Csx16 is a CRISPR-associated protein from Gammaproteobacteria, and the sequence used here may be a single domain of it. The site addressed by this nanobody spanned helices, neighboring strands and loops, mixing charged and nonpolar side chains.

Target: MTVWIVSRHPGALEWLRRQGITGREVAHLDLGQVAAGDKVVGTLPISMVAELCALGACYYHLELNLLREQRGRELSADELDAAGARLVPYEARRVEDA

Starting nanobody: EVQLQASGGGFVQPGGSLRLSCAASGSTLGYYAIGWFRQAPGKEREFVSAINDIIEPKSYYADSVKGRFTISRDNSKNTVYLQMNSLRAEDTATYYCAPVNLLTLTPQYGYWGQGTQVTVSS

The predicted pose of the binder on its target:
């Protein structure tokens, strides 16, 4: 079982370490390397989340309460805390694959 | 935002046991690493124990309580427990629960519920 941490943002990586979340840090996830039972942390597009779930992996989304002016800007770990950062598990399924 | 309420304190003789509860409302505890902290009169608040089971379960203990205290989480009740055994006079304090920064062992966010008093006395 591998924990994949999908991010290149130093603030997000530090925030995750503050939560005790460690694993293989990658800037981009190679789905060919993901095994059933693996855990994936990030802010992935829903189509990729659906593929992860179909492989039997679990997805944890870094969720925030962003102000409009903060969108697209790299946030420090302290700024992520202030924005209410949390890890929330999600499942996604492409409808035709159901 | 999450609201945490500590309860279960009381008076107990040395060597006795208590179980504290940290119940959450406003959010799911499973989204956070949760820690217990305590403060005795005239002393600074100190870390006691933490649990992180966001991805996989891990428990953390201050050296002073290791082997005597056990932290656990029941996600169906949205509650974290601290089982305190072999209590000593130095465990006397007000106990608080909060989201925790596991790198520094300090509370995150400024939100505190009321603490619960634990008094260990003959």
């Amino acid at each position: 079982m591998t924990v994949w941490i999908v991010s290149r943002h130093p603030g997000a990586l530090e925030w995750l370490r503050r939560q005790g979340i460690t694993g293989r840090e990658v800037a981009h996830l190679d789905l060919g390397q993901v095994a059933a039972g693996d855990k994936v942390v990030g802010t992935l597009p829903i189509s990729m989340v659906a593929e992860l779930c179909a492989l039997g992996a679990c997805y944890y989304h870094l969720e925030l309460n962003l102000l409009r002016e903060q969108r697209g800007r790299e946030l420090s770990a302290d700024e992520l805390d202030a924005a209410g950062a949390r890890l929330v598990p999600y499942e996604a399924r492409r409808v035709e694959d159901a | 935002e999450v609201q945490l309420q500590a309860s279960g304190g009381g008076f107990v003789q040395p060597g006795g046991s208590l179980r504290l509860s940290c119940a959450a409302s406003g959010s799911t505890l499973g989204y956070y690493a949760i820690g217990w902290f305590r403060q005795a009169p005239g002393k600074e608040r100190e870390f006691v124990s933490a649990i992180n089971d966001i991805i996989e379960p891990k428990s953390y203990y201050a050296d002073s309580v290791k082997g005597r205290f056990t932290i656990s989480r029941d996600n169906s009740k949205n509650t974290v427990y601290l089982q305190m055994n072999s209590l000593r006079a130095e465990d006397t304090a007000t106990y608080y629960c909060a989201p925790v920064n596991l790198l520094t062992l300090t509370p995150q966010y400024g939100y505190w519920g009321q603490g619960t008093q634990v008094t260990v006395s003959s």

Every structure and binding effect described here was predicted by computation, and none was measured. Numbering runs sequentially along each chain rather than following an antibody scheme. Each variant made substitutions in the nanobody and was compared with the reference, the best design up to that point.

## Variant 1: I54Y

I54, in CDR2, rested against the target's strand residue L87. Tyrosine here underperformed in silico. No reliable pose emerged, so a poor fit for the larger ring could only be suspected.

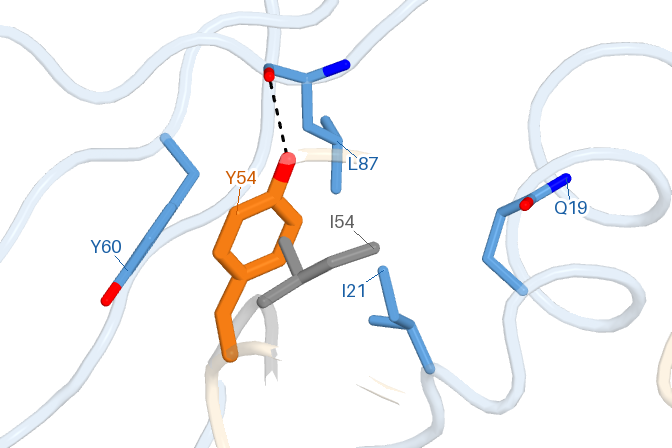
I54Y near target Q19, I21, Y60 and L87, with the old side chain gray, the new one orange and target residues blue. Only one of the repeated predictions is pictured each time, with dashes for its possible hydrogen bonds; the description keeps to bonds found in a majority of the models.

## Variant 2: Y109S

Y109, in CDR3, only grazed the target's D81. Serine brought a predicted gain and joined the reference. It made side-chain and backbone hydrogen bonds to D81, suggesting that a small hydroxyl-bearing residue could approach the acid more closely.

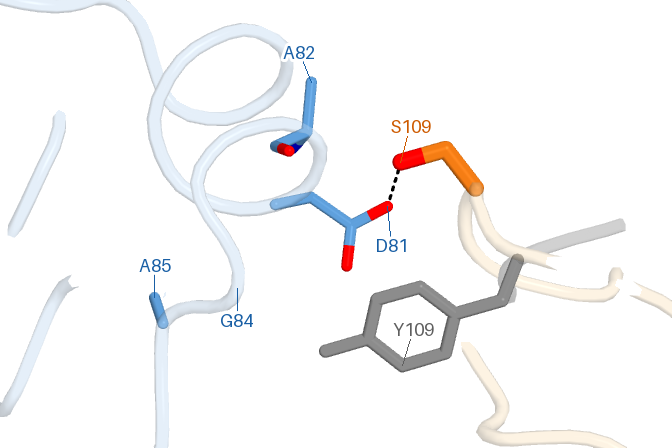
Y109S with target D81, A82, G84 and A85.

## Variant 3: Q108N

Q108, in CDR3, hydrogen-bonded to target Q19 and lay against D81. With asparagine, predicted affinity held about level, and the reference stood. The shorter amide kept only the D81 contact, so the Q19 bond seemed dispensable.

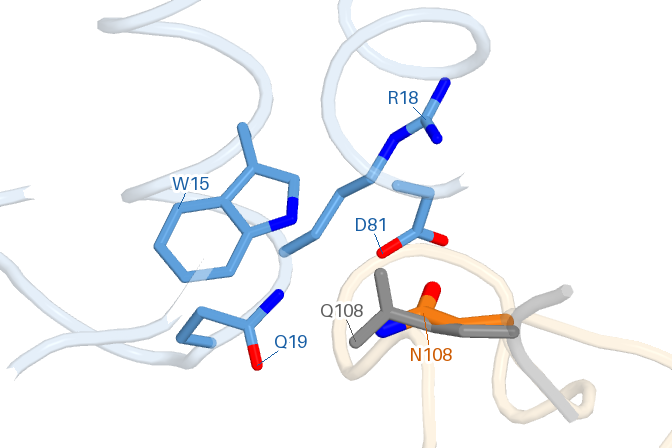
Q108N with target W15, R18, Q19 and D81.

## Variant 4: L103P

L103, in CDR3, leaned on the target's helical R17 and R18. Proline was predicted to destabilize the complex severely. The pose became uncertain, perhaps because proline restricted the backbone beside the nanobody's L102, which hydrogen-bonded to target R18.

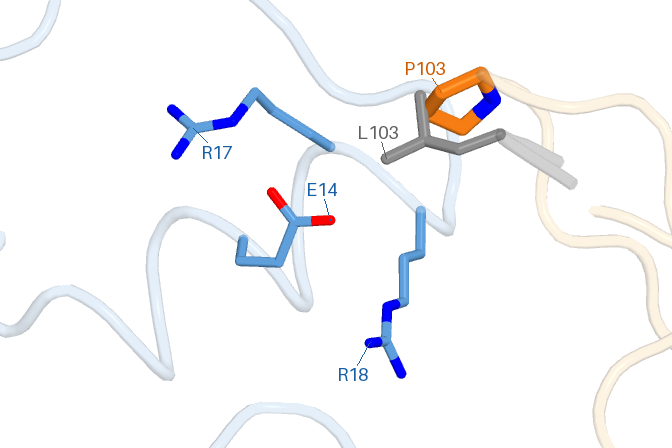
L103P with target E14, R17 and R18.

## Variant 5: S109V

S109 held its hydrogen bonds to target D81. Predicted affinity fell with valine. Those bonds vanished, leaving a faint touch on target D78, which supported a role for serine's hydroxyl.

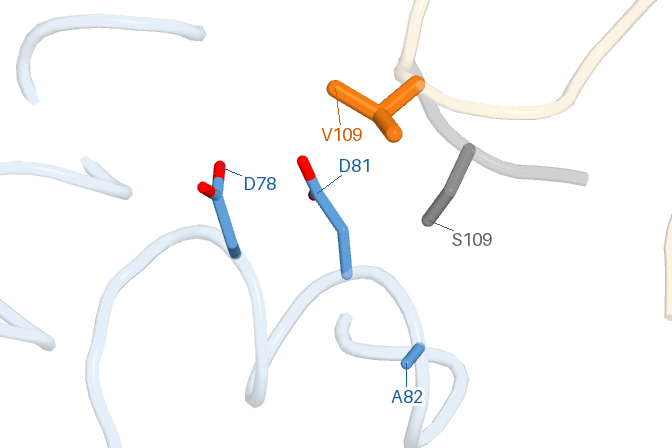
S109V with target D78, D81 and A82.

## Variant 6: I54L

I54 still contacted target L87. Its isomer leucine produced a large predicted loss. There was no dependable pose to inspect, but with size unchanged, side-chain shape probably mattered.

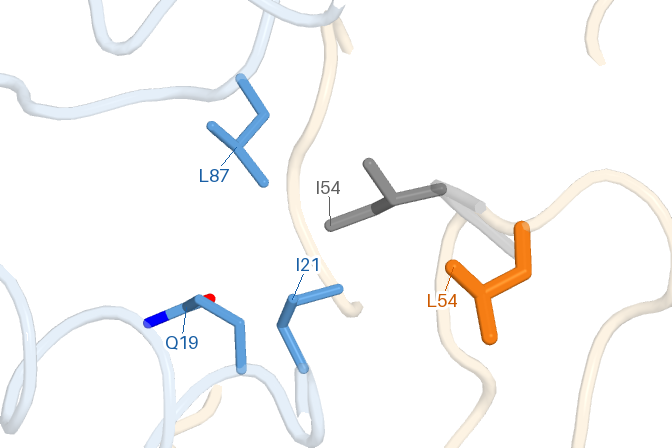
I54L laid onto the earlier design's pose, with target Q19, I21 and L87.

## Variant 7: L102Y

L102, in CDR3, made a backbone-to-backbone hydrogen bond with target R18 and touched Q19. The tyrosine variant underperformed in silico. It kept both interactions and added target G20, so the contacts did not explain the result.

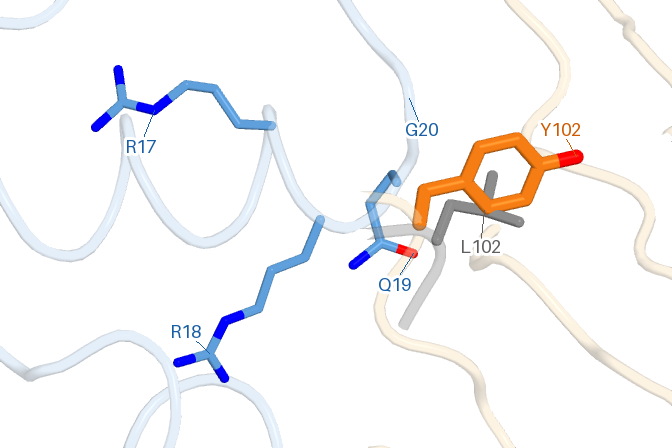
L102Y with target R17, R18, Q19 and G20.

## Variant 8: I55L

I55, in CDR2, nestled among target V3, I21, K39 and Y60. Leucine left predicted affinity essentially unchanged and was not adopted. It retained Y60 and gained a backbone hydrogen bond to K39. Meanwhile the nanobody's L29 and Y32 gained contacts as Y31 and L102 lost some, changes that may have cancelled out.

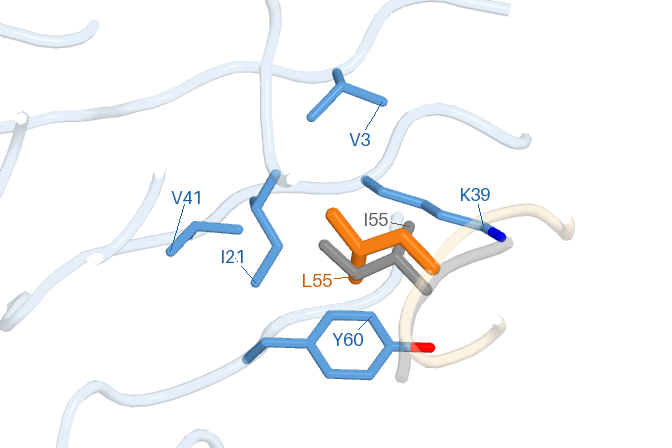
I55L with target V3, I21, K39, V41 and Y60.

## Variant 9: L103R

L103 lay along target R17 and R18. Arginine was predicted to destabilize the complex. It formed a salt bridge with target E14, but left R18 and brought its positive charge close to R17, which likely outweighed the new pairing.

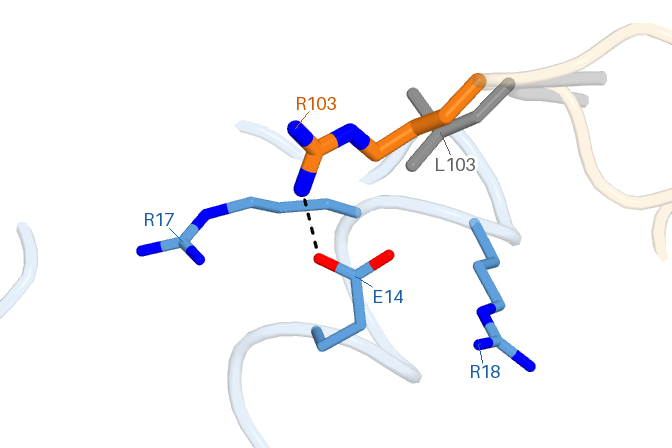
L103R with target E14, R17 and R18.

## Variant 10: Q108R

Q108 linked target Q19 and D81. Predicted affinity rose with arginine, and this variant became the reference. The Q19 hydrogen bond gave way to a salt bridge with D81, plausibly a better use of that acidic neighbor.

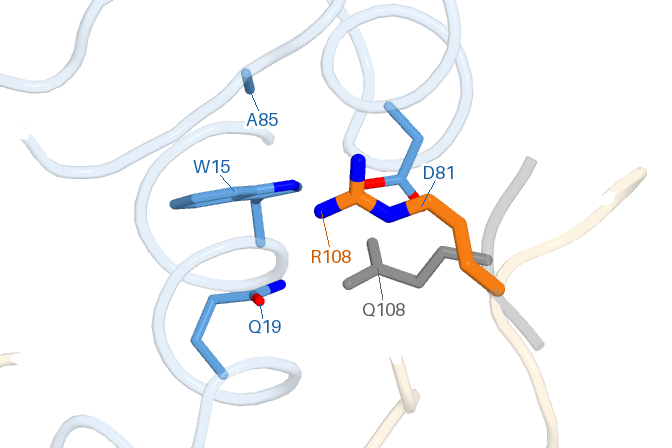
Q108R with target W15, Q19, D81 and A85.

## Variant 11: R108D

R108 was paired with target D81. Aspartate sent predicted affinity sharply down. Two negative charges now sat close together, and the nanobody's Y31 and Y32 also lost contacts. Read alongside the glutamine, asparagine and arginine results, this pointed to charge as the deciding property.

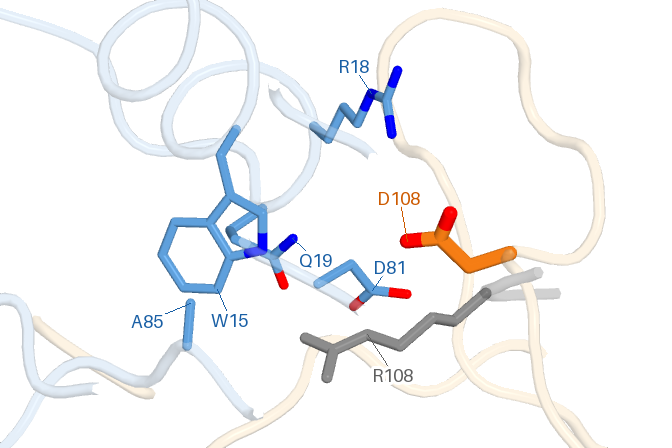
R108D with target W15, R18, Q19, D81 and A85.

## Variant 12: I55Y+K58S

In CDR2, I55 contacted target I21, K39 and Y60, while K58 skimmed G20 and T22. The pair underperformed by a wide margin in silico. No trustworthy pose remained. Crowding by tyrosine was conceivable, but the two effects could not be separated.

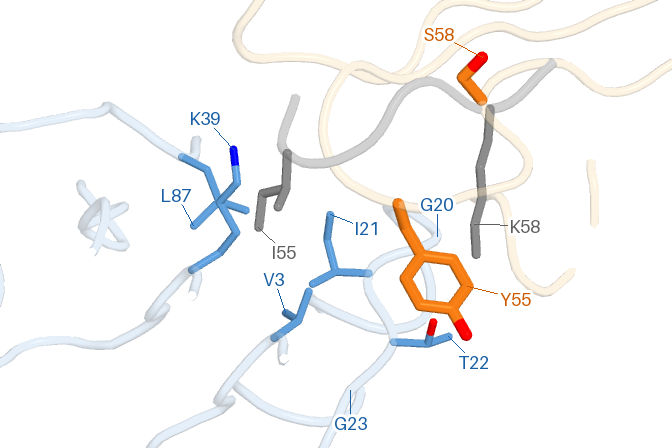
I55Y+K58S laid onto the earlier design's pose, with target residues including G20, I21, T22 and K39.

## Variant 13: L103F

L103 again started against target R17 and R18. Phenylalanine gave a predicted loss. The ring hardly met either arginine, suggesting that greasiness was not enough without the right shape.

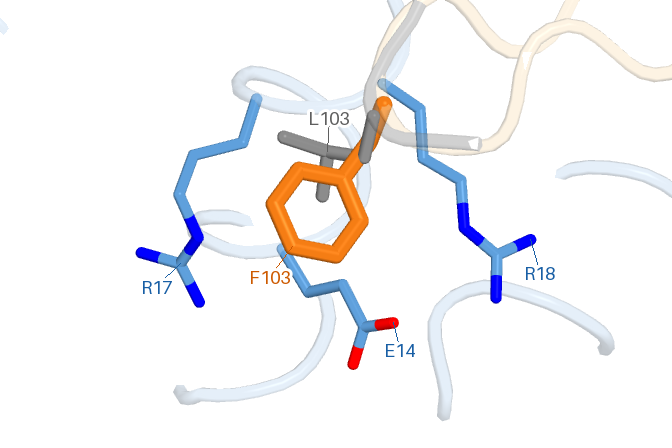
L103F with target E14, R17 and R18.

## Variant 14: A33P

A33, in CDR1, just brushed target Q19. Proline was predicted to stabilize the complex and was carried forward. It settled against Q19, which the nanobody's L102 released, while R108 gained a hydrogen bond to the backbone of target D81. The ring may have filled a gap or steadied the loop.

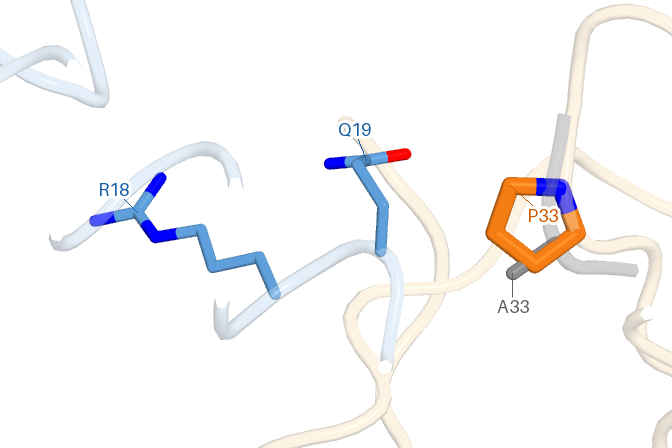
A33P with target R18 and Q19.

## Variant 15: I54V+L102F

I54 sat on target L87, and L102 bonded to the R18 backbone while touching G20. Together the substitutions caused a large predicted loss. V54 traded L87 for target Y60, F102 kept its contacts and added Q19, and the nanobody's R108 lost its hydrogen bond to the D81 backbone. Either substitution could have been responsible, as other replacements at both positions had fared poorly.

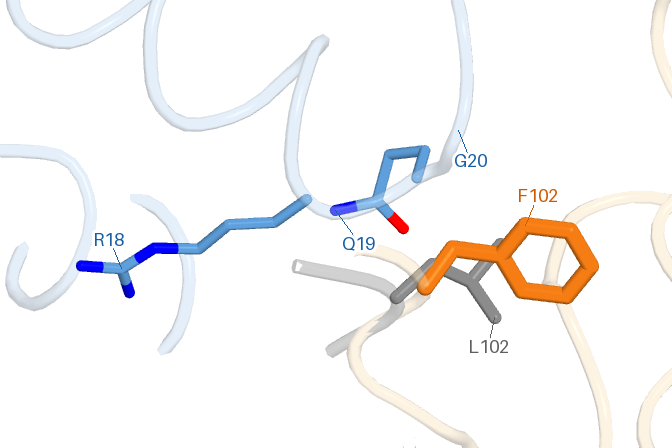
L102F with target R18, Q19 and G20.

## Variant 16: I54Y

I54, still against target L87, was changed to tyrosine in the updated reference. Predicted affinity fell. This time a pose was available, in which the ring had left L87 and only skirted target K39 and Y60. A new backbone hydrogen bond from the nanobody's I55 to K39 apparently did not compensate.

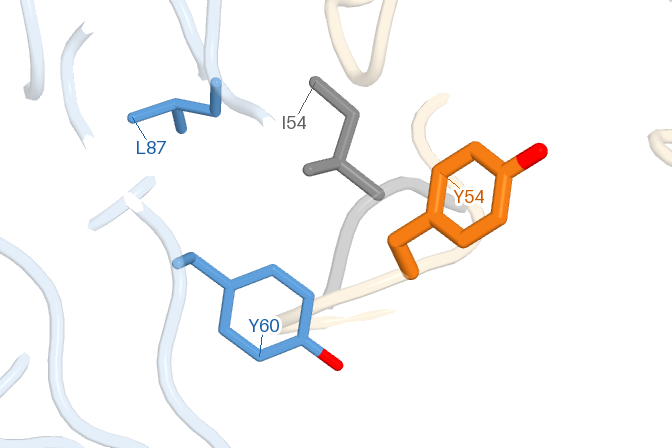
I54Y with target Y60 and L87.

## Variant 17: N101D

N101, in CDR3, rested on target R18. Aspartate underperformed heavily in silico. It did form a salt bridge with R18, but elsewhere the nanobody lost contacts from Y31 to target P89, Y32 to R86, and R108 to the D81 backbone. The local pairing may have come at the expense of the wider fit.

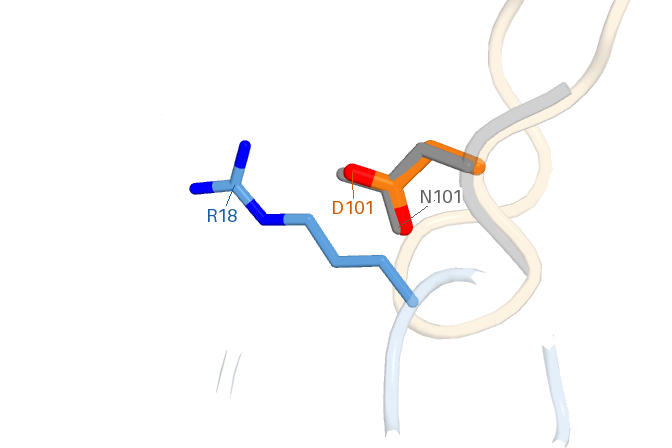
N101D with target R18.

## Variant 18: S27T+L103I

S27, in CDR1, had no consistent target contact, while L103 lay on target R17 and R18. The combination outperformed the reference in silico and replaced it. T27 still lacked a steady partner, I103 kept both arginines, and the nanobody's Y31 gained a backbone-to-backbone hydrogen bond with target L87. A subtle repositioning may have helped, though neither substitution was tested alone.

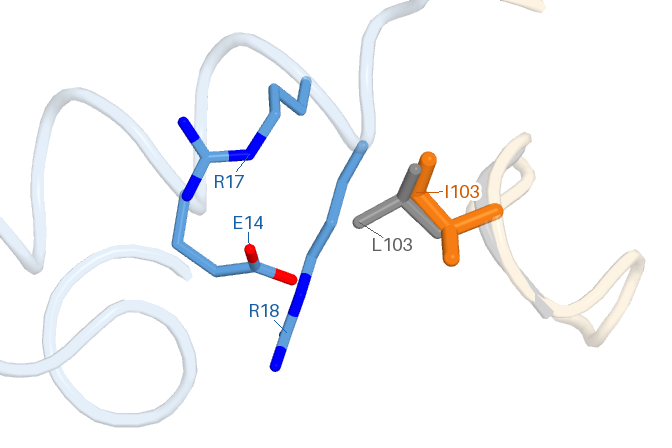
L103I with target E14, R17 and R18.

## What the predictions favored

The best design overall was S27T+A33P+L103I+Q108R+Y109S. It far outperformed the starting nanobody in silico, and its interface was modelled with confidence.

Final nanobody: EVQLQASGGGFVQPGGSLRLSCAASGTTLGYYPIGWFRQAPGKEREFVSAINDIIEPKSYYADSVKGRFTISRDNSKNTVYLQMNSLRAEDTATYYCAPVNLITLTPRSGYWGQGTQVTVSS

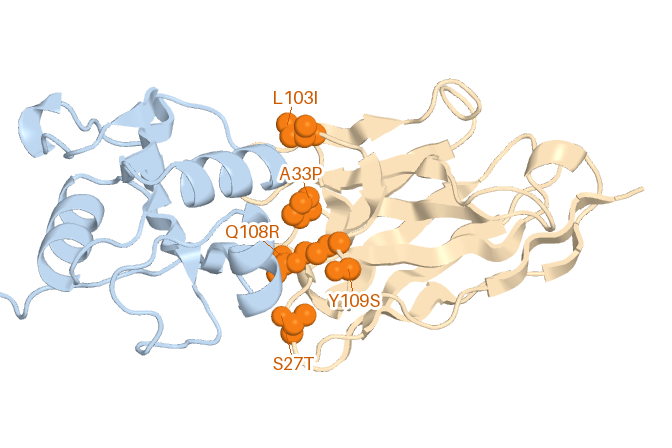
The final complex, with the target pale blue, the nanobody pale orange and side chains that differ from the start as orange spheres.

Around target D81, the predictions favored a positive arginine at nanobody position 108 and a small, hydrogen-bonding serine at 109. An acid at 108 or valine at 109 worked against the predicted complex.

Along target R17 to Q19, they favored neutral N101, leucine at 102 with its backbone bond to R18, a branched aliphatic residue at 103 and proline at 33. The nanobody's N52 also hydrogen-bonded to the Q19 backbone. Aromatics at 102 or 103 and proline at 103 were best avoided, as were D101 and R103 despite their salt bridges.

On the target's strands, the nanobody's Y31 and Y32 covered the stretch from R86 to P89, while I54 met L87 and I55 sat among V3, I21, K39 and Y60. The predictions favored keeping isoleucine at 54, where every variant carrying a replacement fared worse, and either isoleucine or leucine at 55.